Engineer: The target is the peptidase S24/S26A/S26B/S26C domain-containing protein from Candidatus Daviesbacteria.

Target sequence: MIPITRYKVYGNSMLSTLKPGQDVLVFTWAYIFSKPKVGDLVVIKNQGKEMVKRIQKCDGRQFFVMGDNKQVCRCCGKKESTDSRSFGPVDISEIIGKVIFVR

Starting nanobody, numbered sequentially along the chain: QVQLVESGGGLVQPGGSLRLSCVASGFTYSPDTFIAVGWFRQAPGKEREGLSLIALKGINYTSYSDSVKGRFTISRDNAKNTVYLQMNSLKPEDTAVYYCVAFLYIDDRSSPYWGQGTQVTVSS

Predicted structure:
Amino acid sequence: MIPITRYKVYGNSMLSTLKPGQDVLVFTWAYIFSKPKVGDLVVIKNQGKEMVKRIQKCDGRQFFVMGDNKQVCRCCGKKESTDSRSFGPVDISEIIGKVIFVR
Amino acid sequence: QVQLVESGGGLVQPGGSLRLSCVASGFTYSPDTFIAVGWFRQAPGKEREGLSLIALKGINYTSYSDSVKGRFTISRDNAKNTVYLQMNSLKPEDTAVYYCVAFLYIDDRSSPYWGQGTQVTVSS
């Protein structure tokens, strides 16, 4: 397992924390040293798709994650972030790692 | 080449304290370098356990496992490329070999580098 992996940010779900085109470094071993906690910025894999989200609530091995962008599309009312409000909490096994660095 | 040297282990009575050091050398520094050092331990017959991690370059990042939070403190001295683990209120359950590990991300390459380990024994 590569302990630190680079991901490119797509979409607007993490505005203004992360902008499309930015790179993030993800520490895939982070949760060997600590448990995931509220406020952590993480990469998850949900239904084959990798996403950057922030942990909002922890319940055992389940984590409710949301994008930082609270805005909705003016033309259709759709939220700028598809997250646990749509697909429910994620299991710890779906957390690829913790974002530790942004470029 | 990256090298890690642990020191500071030994025999201590329950309730005592030790400070472990991890001296790191051989780093190539650039503006895009990320460096973190963590501590693991492994007791006989048990799996290796992650304890604490601190970033040396890149971001301000420190973490602790629940098993040591409040008793152990990780710190760094960047001038000496050294990471310390201050271990207070030691218990017999803390008896293990303690390893430091460096996580480097340089020029889109990443790998862990392990120290040799230092024995800590907590016994009456």

Analyst: All structures and binding effects here are computed, not measured.

Engineer: The first round edits the binder from F to S at position 34 and S to I at position 110. F34, in CDR1, rests against target I4 and I100, while S110, in CDR3, touches target I4 and hydrogen-bonds to its backbone. Is binding diminished?

Analyst: Yes, it is predicted to be diminished, so the starting design stays. The variant has no reliable pose. Lost aromatic packing or a disturbed hydrogen bond could be responsible, but this pair cannot separate them.

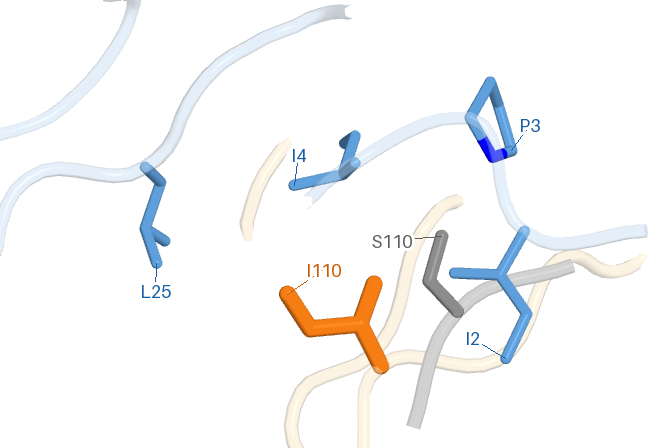
S to I at position 110 near target I2, P3, I4 and L25, with the old side chain gray, the new one orange and target residues blue. Dashes in these pictures mark polar contacts in a single prediction; the text counts only contacts that most of the models share.

Engineer: Suppose the binder acquires only F to N at position 34, replacing the ring against target I4 and I100. Which direction would binding move?

Analyst: Downward, the prediction says. Where the asparagine sits is uncertain, but a small polar amide is probably a poor substitute for a phenyl ring against two isoleucines.

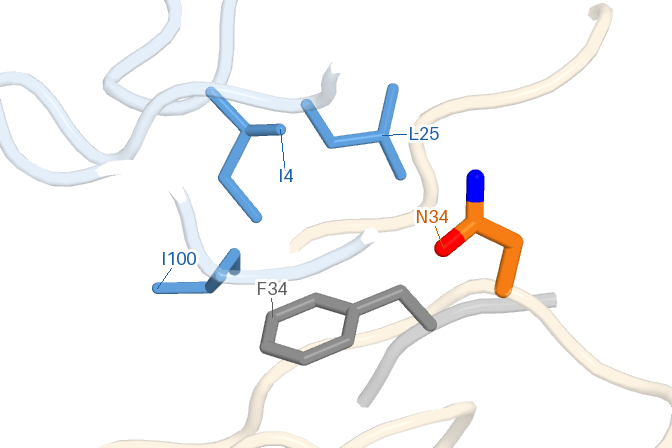
F to N at position 34, with target I4, L25 and I100.

Engineer: Binder D108, in CDR3, forms a salt bridge with target R6. How would D to W at position 108 change the interaction?

Analyst: It is expected to weaken it. No dependable pose emerges, though tryptophan cannot supply the negative charge that pairs with arginine, and its bulk may also be hard to fit.

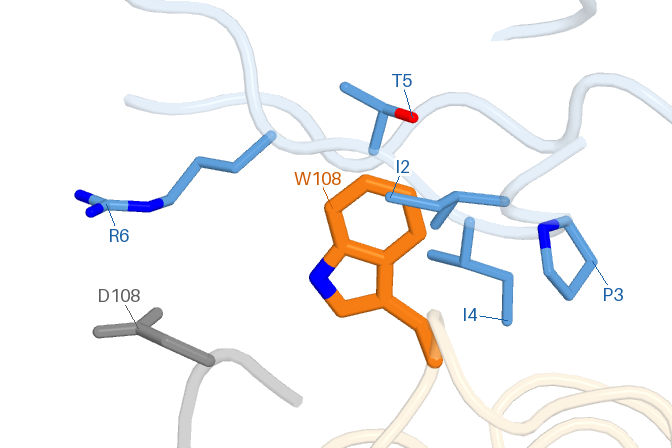
D to W at position 108, laid onto the earlier design's pose, with target I2, P3, I4, T5 and R6.

Engineer: Next come D to Y at position 32 and F to V at position 34. In CDR1, D32 makes a salt bridge with target R103, and F34 covers target I4 and I100. Would this variant bind less well than the best design so far?

Analyst: Yes, less well, as modelled. Its contacts are unresolved. The pair removes a charge and shrinks a hydrophobic side chain, and either might account for the loss.

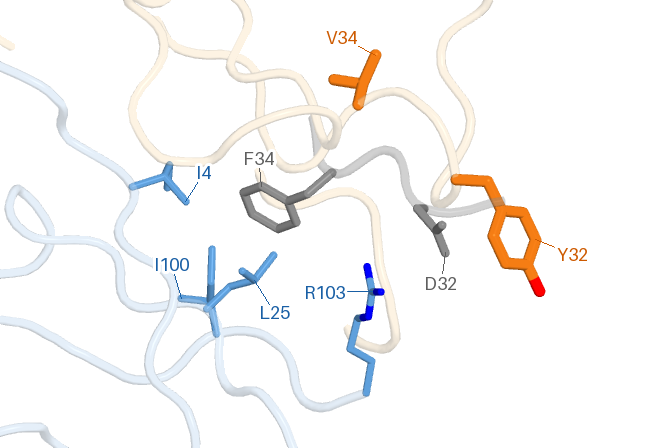
D to Y at position 32 and F to V at position 34, with target I4, L25, I100 and R103.

Engineer: So if I introduce F to H at position 34, putting a different ring beside target I4 and I100, does binding go down?

Analyst: Yes, predicted binding drops, and the variant cannot be placed with confidence. Histidine is smaller and more polar than phenylalanine, which suggests that this patch needs hydrophobic surface more than just a ring.

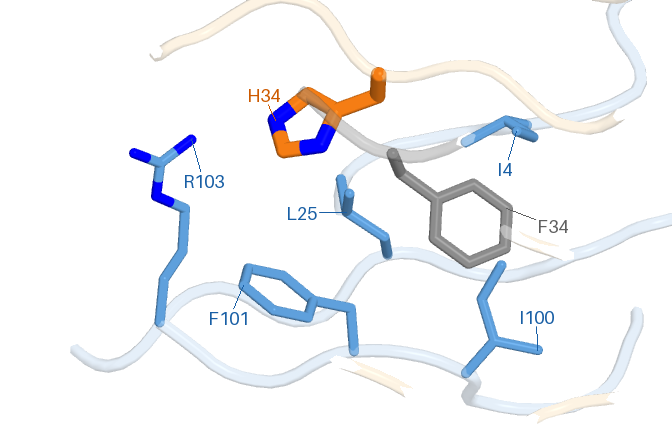
F to H at position 34, with target I4, L25, I100, F101 and R103.

Engineer: Binder F103, in CDR3, nestles among target P3, F27, W29 and F33, and binder D108 pairs with target R6. Characterise the effect of F to W at position 103 with D to N at position 108.

Analyst: Unfavourable: computed binding suffers, and the starting design remains the best so far. There is no trustworthy pose to inspect. The larger ring may crowd the aromatic cluster, or the neutral amide may cost the salt bridge.

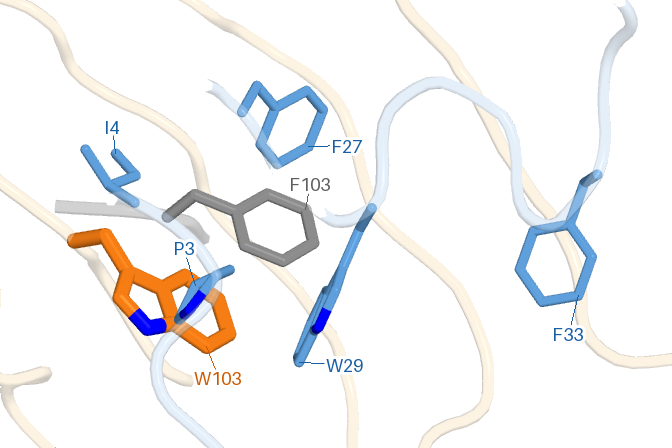
F to W at position 103, with target P3, I4, F27, W29 and F33.

Engineer: Binder P112, in CDR3, lies against target P3. Is binding diminished with P to V at position 112?

Analyst: No, it is predicted to be enhanced, and V112 is carried forward. Valine touches the same target P3, so the contacts alone do not explain the gain. It may fit more snugly, or free the loop from proline's backbone constraint.

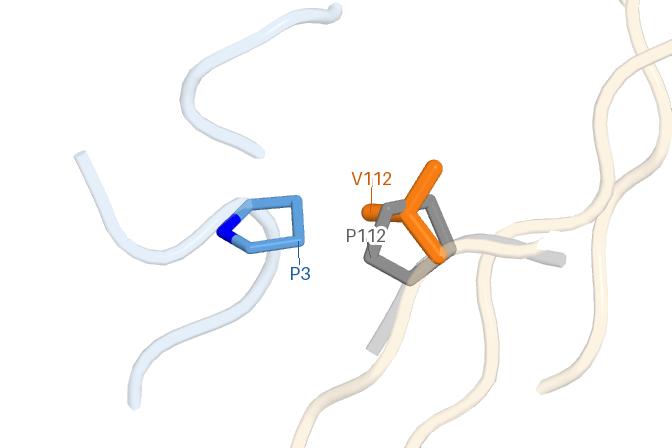
P to V at position 112, with target P3.

Engineer: Suppose that new design acquires F to V at position 34 and S to V at position 110. F34 sits on the target's hydrophobic strands, and S110 hydrogen-bonds to the backbone of target I4. Which way would binding move?

Analyst: Sharply downward in the prediction, with no settled pose. Valine offers neither phenylalanine's reach nor serine's hydroxyl, so both sites may suffer, though their shares are unknown.

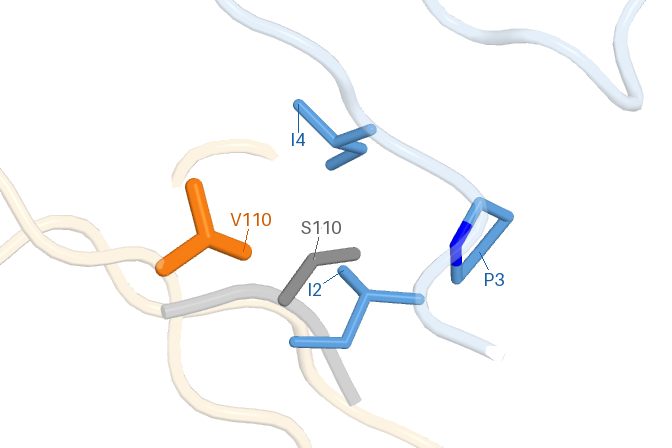
S to V at position 110, with target I2, P3 and I4.

Engineer: Binder A36, in CDR1, has no consistent target contact, and I59, in CDR2, leans on target I100. How would A to L at position 36 with I to V at position 59 change the interaction?

Analyst: They are predicted to strengthen it, and both edits are kept. L36 reaches target F27, while V59 only grazes target I100. Binder F34 shifts from target I4 and I100 to L25 and F101, and binder Y61 picks up target I100. Leucine plausibly fills a hydrophobic gap, but neither edit is tested alone.

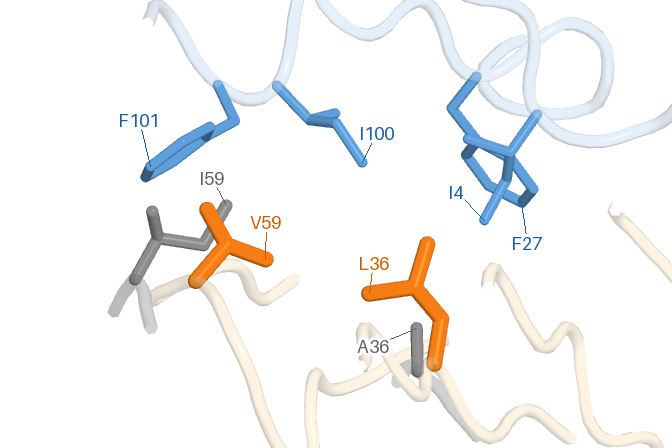
A to L at position 36 and I to V at position 59, with target I4, F27, I100 and F101.

Engineer: Binder Y61, in CDR2, now lies across target F27, K98 and I100. Would a variant with Y to G at position 61 bind less well than the best design so far?

Analyst: No, about as well by the prediction, and Y61 stays. Glycine loses those contacts, while binder D32 gains a salt bridge with target R103. That may compensate, or the tyrosine may contribute less than its contacts suggest.

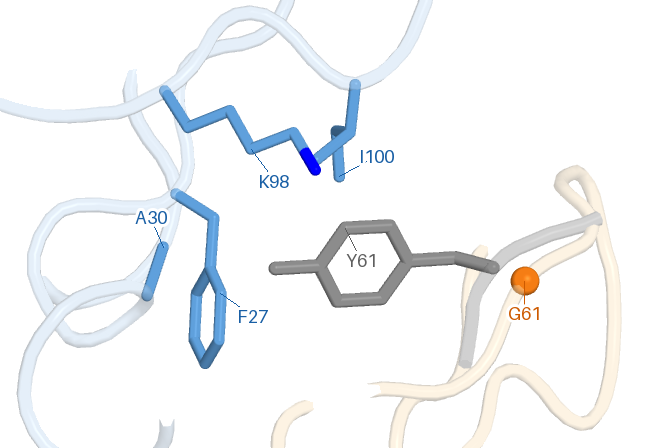
Y to G at position 61, with target F27, A30, K98 and I100.

Engineer: In CDR3, F103 contacts target P3, F27, W29 and F33, and S111 just brushes target P3. If I introduce F to L at position 103 and S to V at position 111, does binding go down?

Analyst: Yes, modelled binding drops. L103 loses target F33 but keeps the other partners, V111 makes no lasting contact, and binder V112 gains target W29. Leucine may fill the aromatic cluster less completely, although the edit at 111 could also contribute.

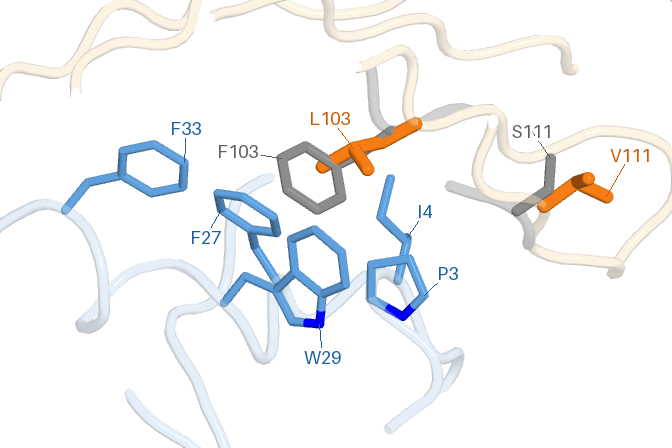
F to L at position 103 and S to V at position 111, with target P3, I4, F27, W29 and F33.

Engineer: Binder L36 rests on target F27. Characterise the effect of L to K at position 36.

Analyst: Strongly unfavourable: predicted binding suffers badly. Lysine still reaches target F27, but binder Y61 loses target K98 and I100. The likely cost is placing a charge in hydrophobic surroundings, even though the contact itself survives.

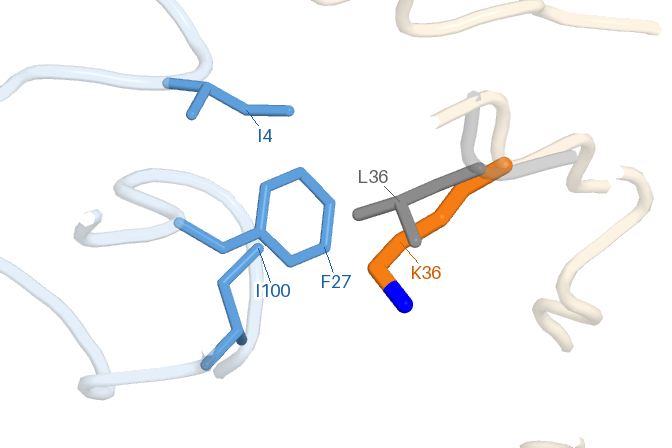
L to K at position 36, with target I4, F27 and I100.

Engineer: Binder I106, in CDR3, makes no sustained contact with the target. Is binding diminished with I to L at position 106?

Analyst: No, it is computed to be essentially undiminished, and I106 stays. Leucine does not engage the target either, as seems reasonable for a conservative swap outside the contact surface.

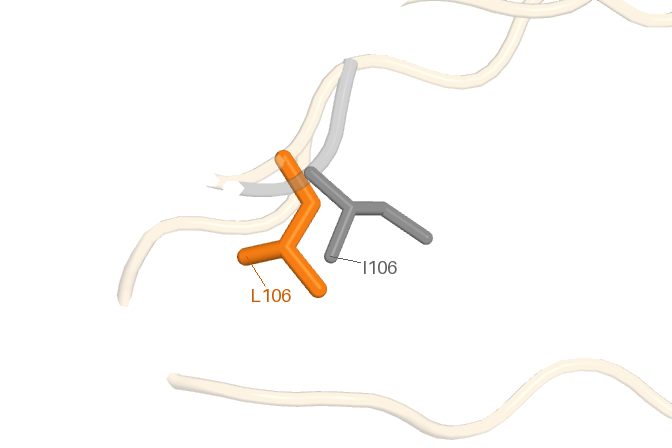
I to L at position 106, with no target residue near enough to draw.

Engineer: Suppose the best design so far acquires only F to S at position 103, replacing the ring among target P3, F27, W29 and F33. Where would binding go?

Analyst: Downward, according to the prediction. Serine retains only target P3. Binder V101 and V112 gain contact with target W29, but binder W114 loses it, and binder S110 no longer nestles against target P3 and I4. The phenyl ring seems both to fill the cluster and to keep its neighbours in position.

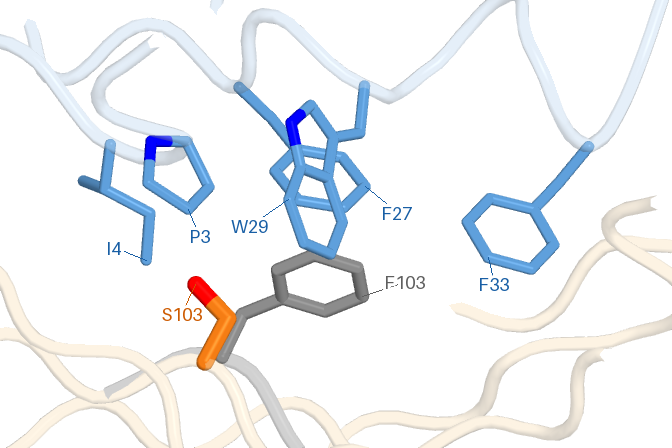
F to S at position 103, with target P3, I4, F27, W29 and F33.

Engineer: Binder F103 occupies that cluster, and Y105, also in CDR3, lies on target I4 and L25. How would F to M at position 103 with Y to V at position 105 change the interaction?

Analyst: They are expected to weaken it greatly. M103 misses target F33, and V105 misses target L25. Binder L36, Y61 and S110 also lose target F27, K98 and P3, respectively. New contacts from binder D32, D107 and V112 to target R103, R6 and W29 apparently cannot compensate. Removing both rings probably loosens packing across the interface, but neither edit can be blamed alone.

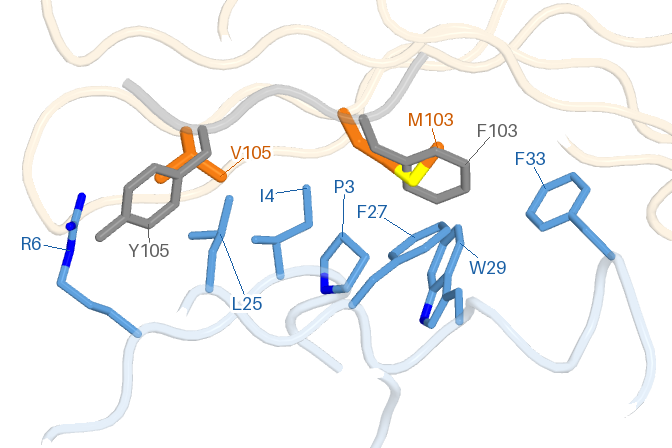
F to M at position 103 and Y to V at position 105, with target P3, I4, R6, L25, F27, W29 and F33.

Engineer: This round pairs F to S at position 34 with L to Q at position 53. F34 touches target L25 and F101, and L53, in CDR2, touches target F27 and F33. Would the variant bind less well?

Analyst: Yes, it is predicted to bind less well. Binder S34 loses target L25, keeps F101 and hydrogen-bonds to R103. Q53 keeps both aromatic partners and hydrogen-bonds to the backbone of target A30. The new bonds probably do not repay the lost hydrophobic surface and the cost of taking polar groups out of water.

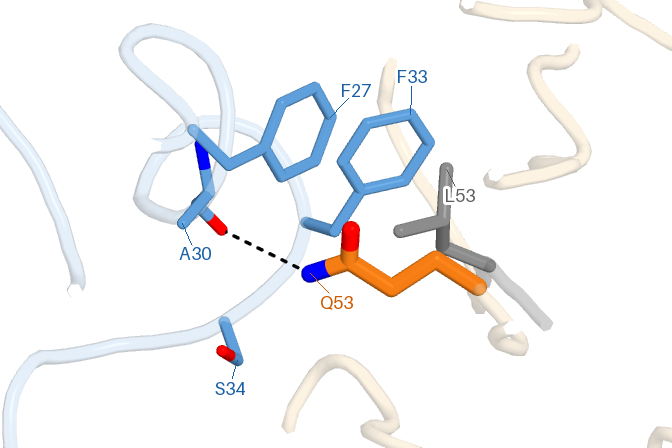
L to Q at position 53, with target F27, A30, F33 and S34.

Engineer: Binder V59 only skims target I100. If I introduce V to T at position 59, does binding go down?

Analyst: No, modelled binding holds about steady, so V59 stays. Threonine hydrogen-bonds to the backbone of target I100, and binder D32 gains a salt bridge with target R103. These may simply replace similar interactions with water.

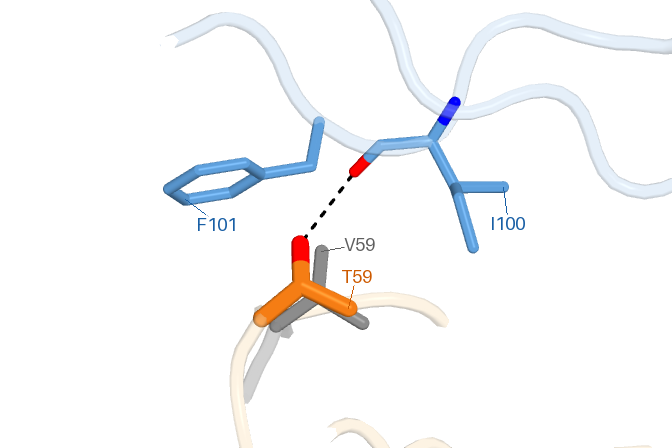
V to T at position 59, with target I100 and F101.

Engineer: In the best design so far, binder D32 makes only glancing contact with target R103. Characterise the effect of D to N at position 32.

Analyst: Neutral: predicted binding is about the same, and D32 stays. Asparagine has no persistent target contact. The salt bridge here comes and goes between variants, so the charge probably adds little.

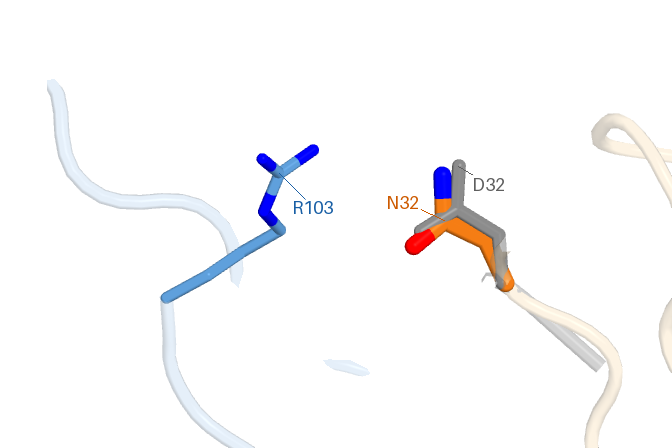
D to N at position 32, with target R103.

Engineer: Which design is best overall?

Analyst: The one carrying A to L at position 36, I to V at position 59 and P to V at position 112. It is predicted to bind far better than the start, with moderate confidence in the modelled interface.

Its sequence: QVQLVESGGGLVQPGGSLRLSCVASGFTYSPDTFILVGWFRQAPGKEREGLSLIALKGVNYTSYSDSVKGRFTISRDNAKNTVYLQMNSLKPEDTAVYYCVAFLYIDDRSSVYWGQGTQVTVSS

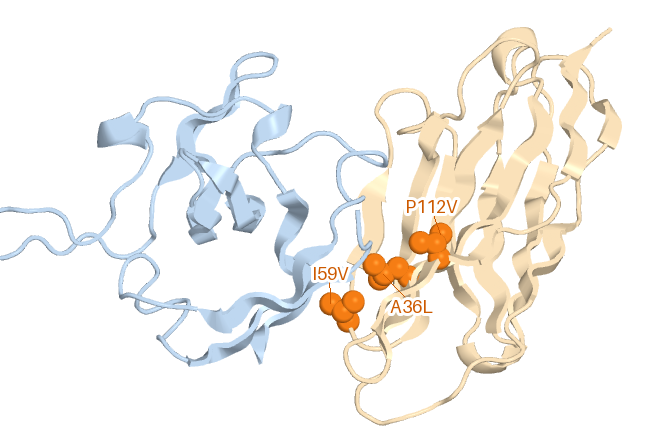
The whole final complex, with the target pale blue, the binder pale orange and side chains that differ from the start as orange spheres.

Engineer: What does this target want from a binder?

Analyst: The predictions favour hydrophobic cover for target P3, F27, W29 and F33. Binder F103 is central there, and every variant replacing it fares worse, although only serine is tested alone. Nearby, they favour leucine over lysine at binder position 36 and valine over proline at 112. On the target's strands, they favour binder F34 over smaller or more polar residues.

They also favour keeping binder D108 as an acidic partner for target R6. Hydrophobic L53, aromatic Y105 and hydrogen-bonding S110 look worth keeping in the binder, though that evidence comes from paired edits. Its framework contacts are untested: F40 and W114 against target W29, S65 with the backbone of target F33, and D66 with target K35.

Binder positions 32, 59, 61 and 106 tolerate the single edits tried, without predicted gain. The things to avoid are a charge beside target F27, shrinking the central aromatic side chains, and trading hydrophobic packing for extra hydrogen bonds.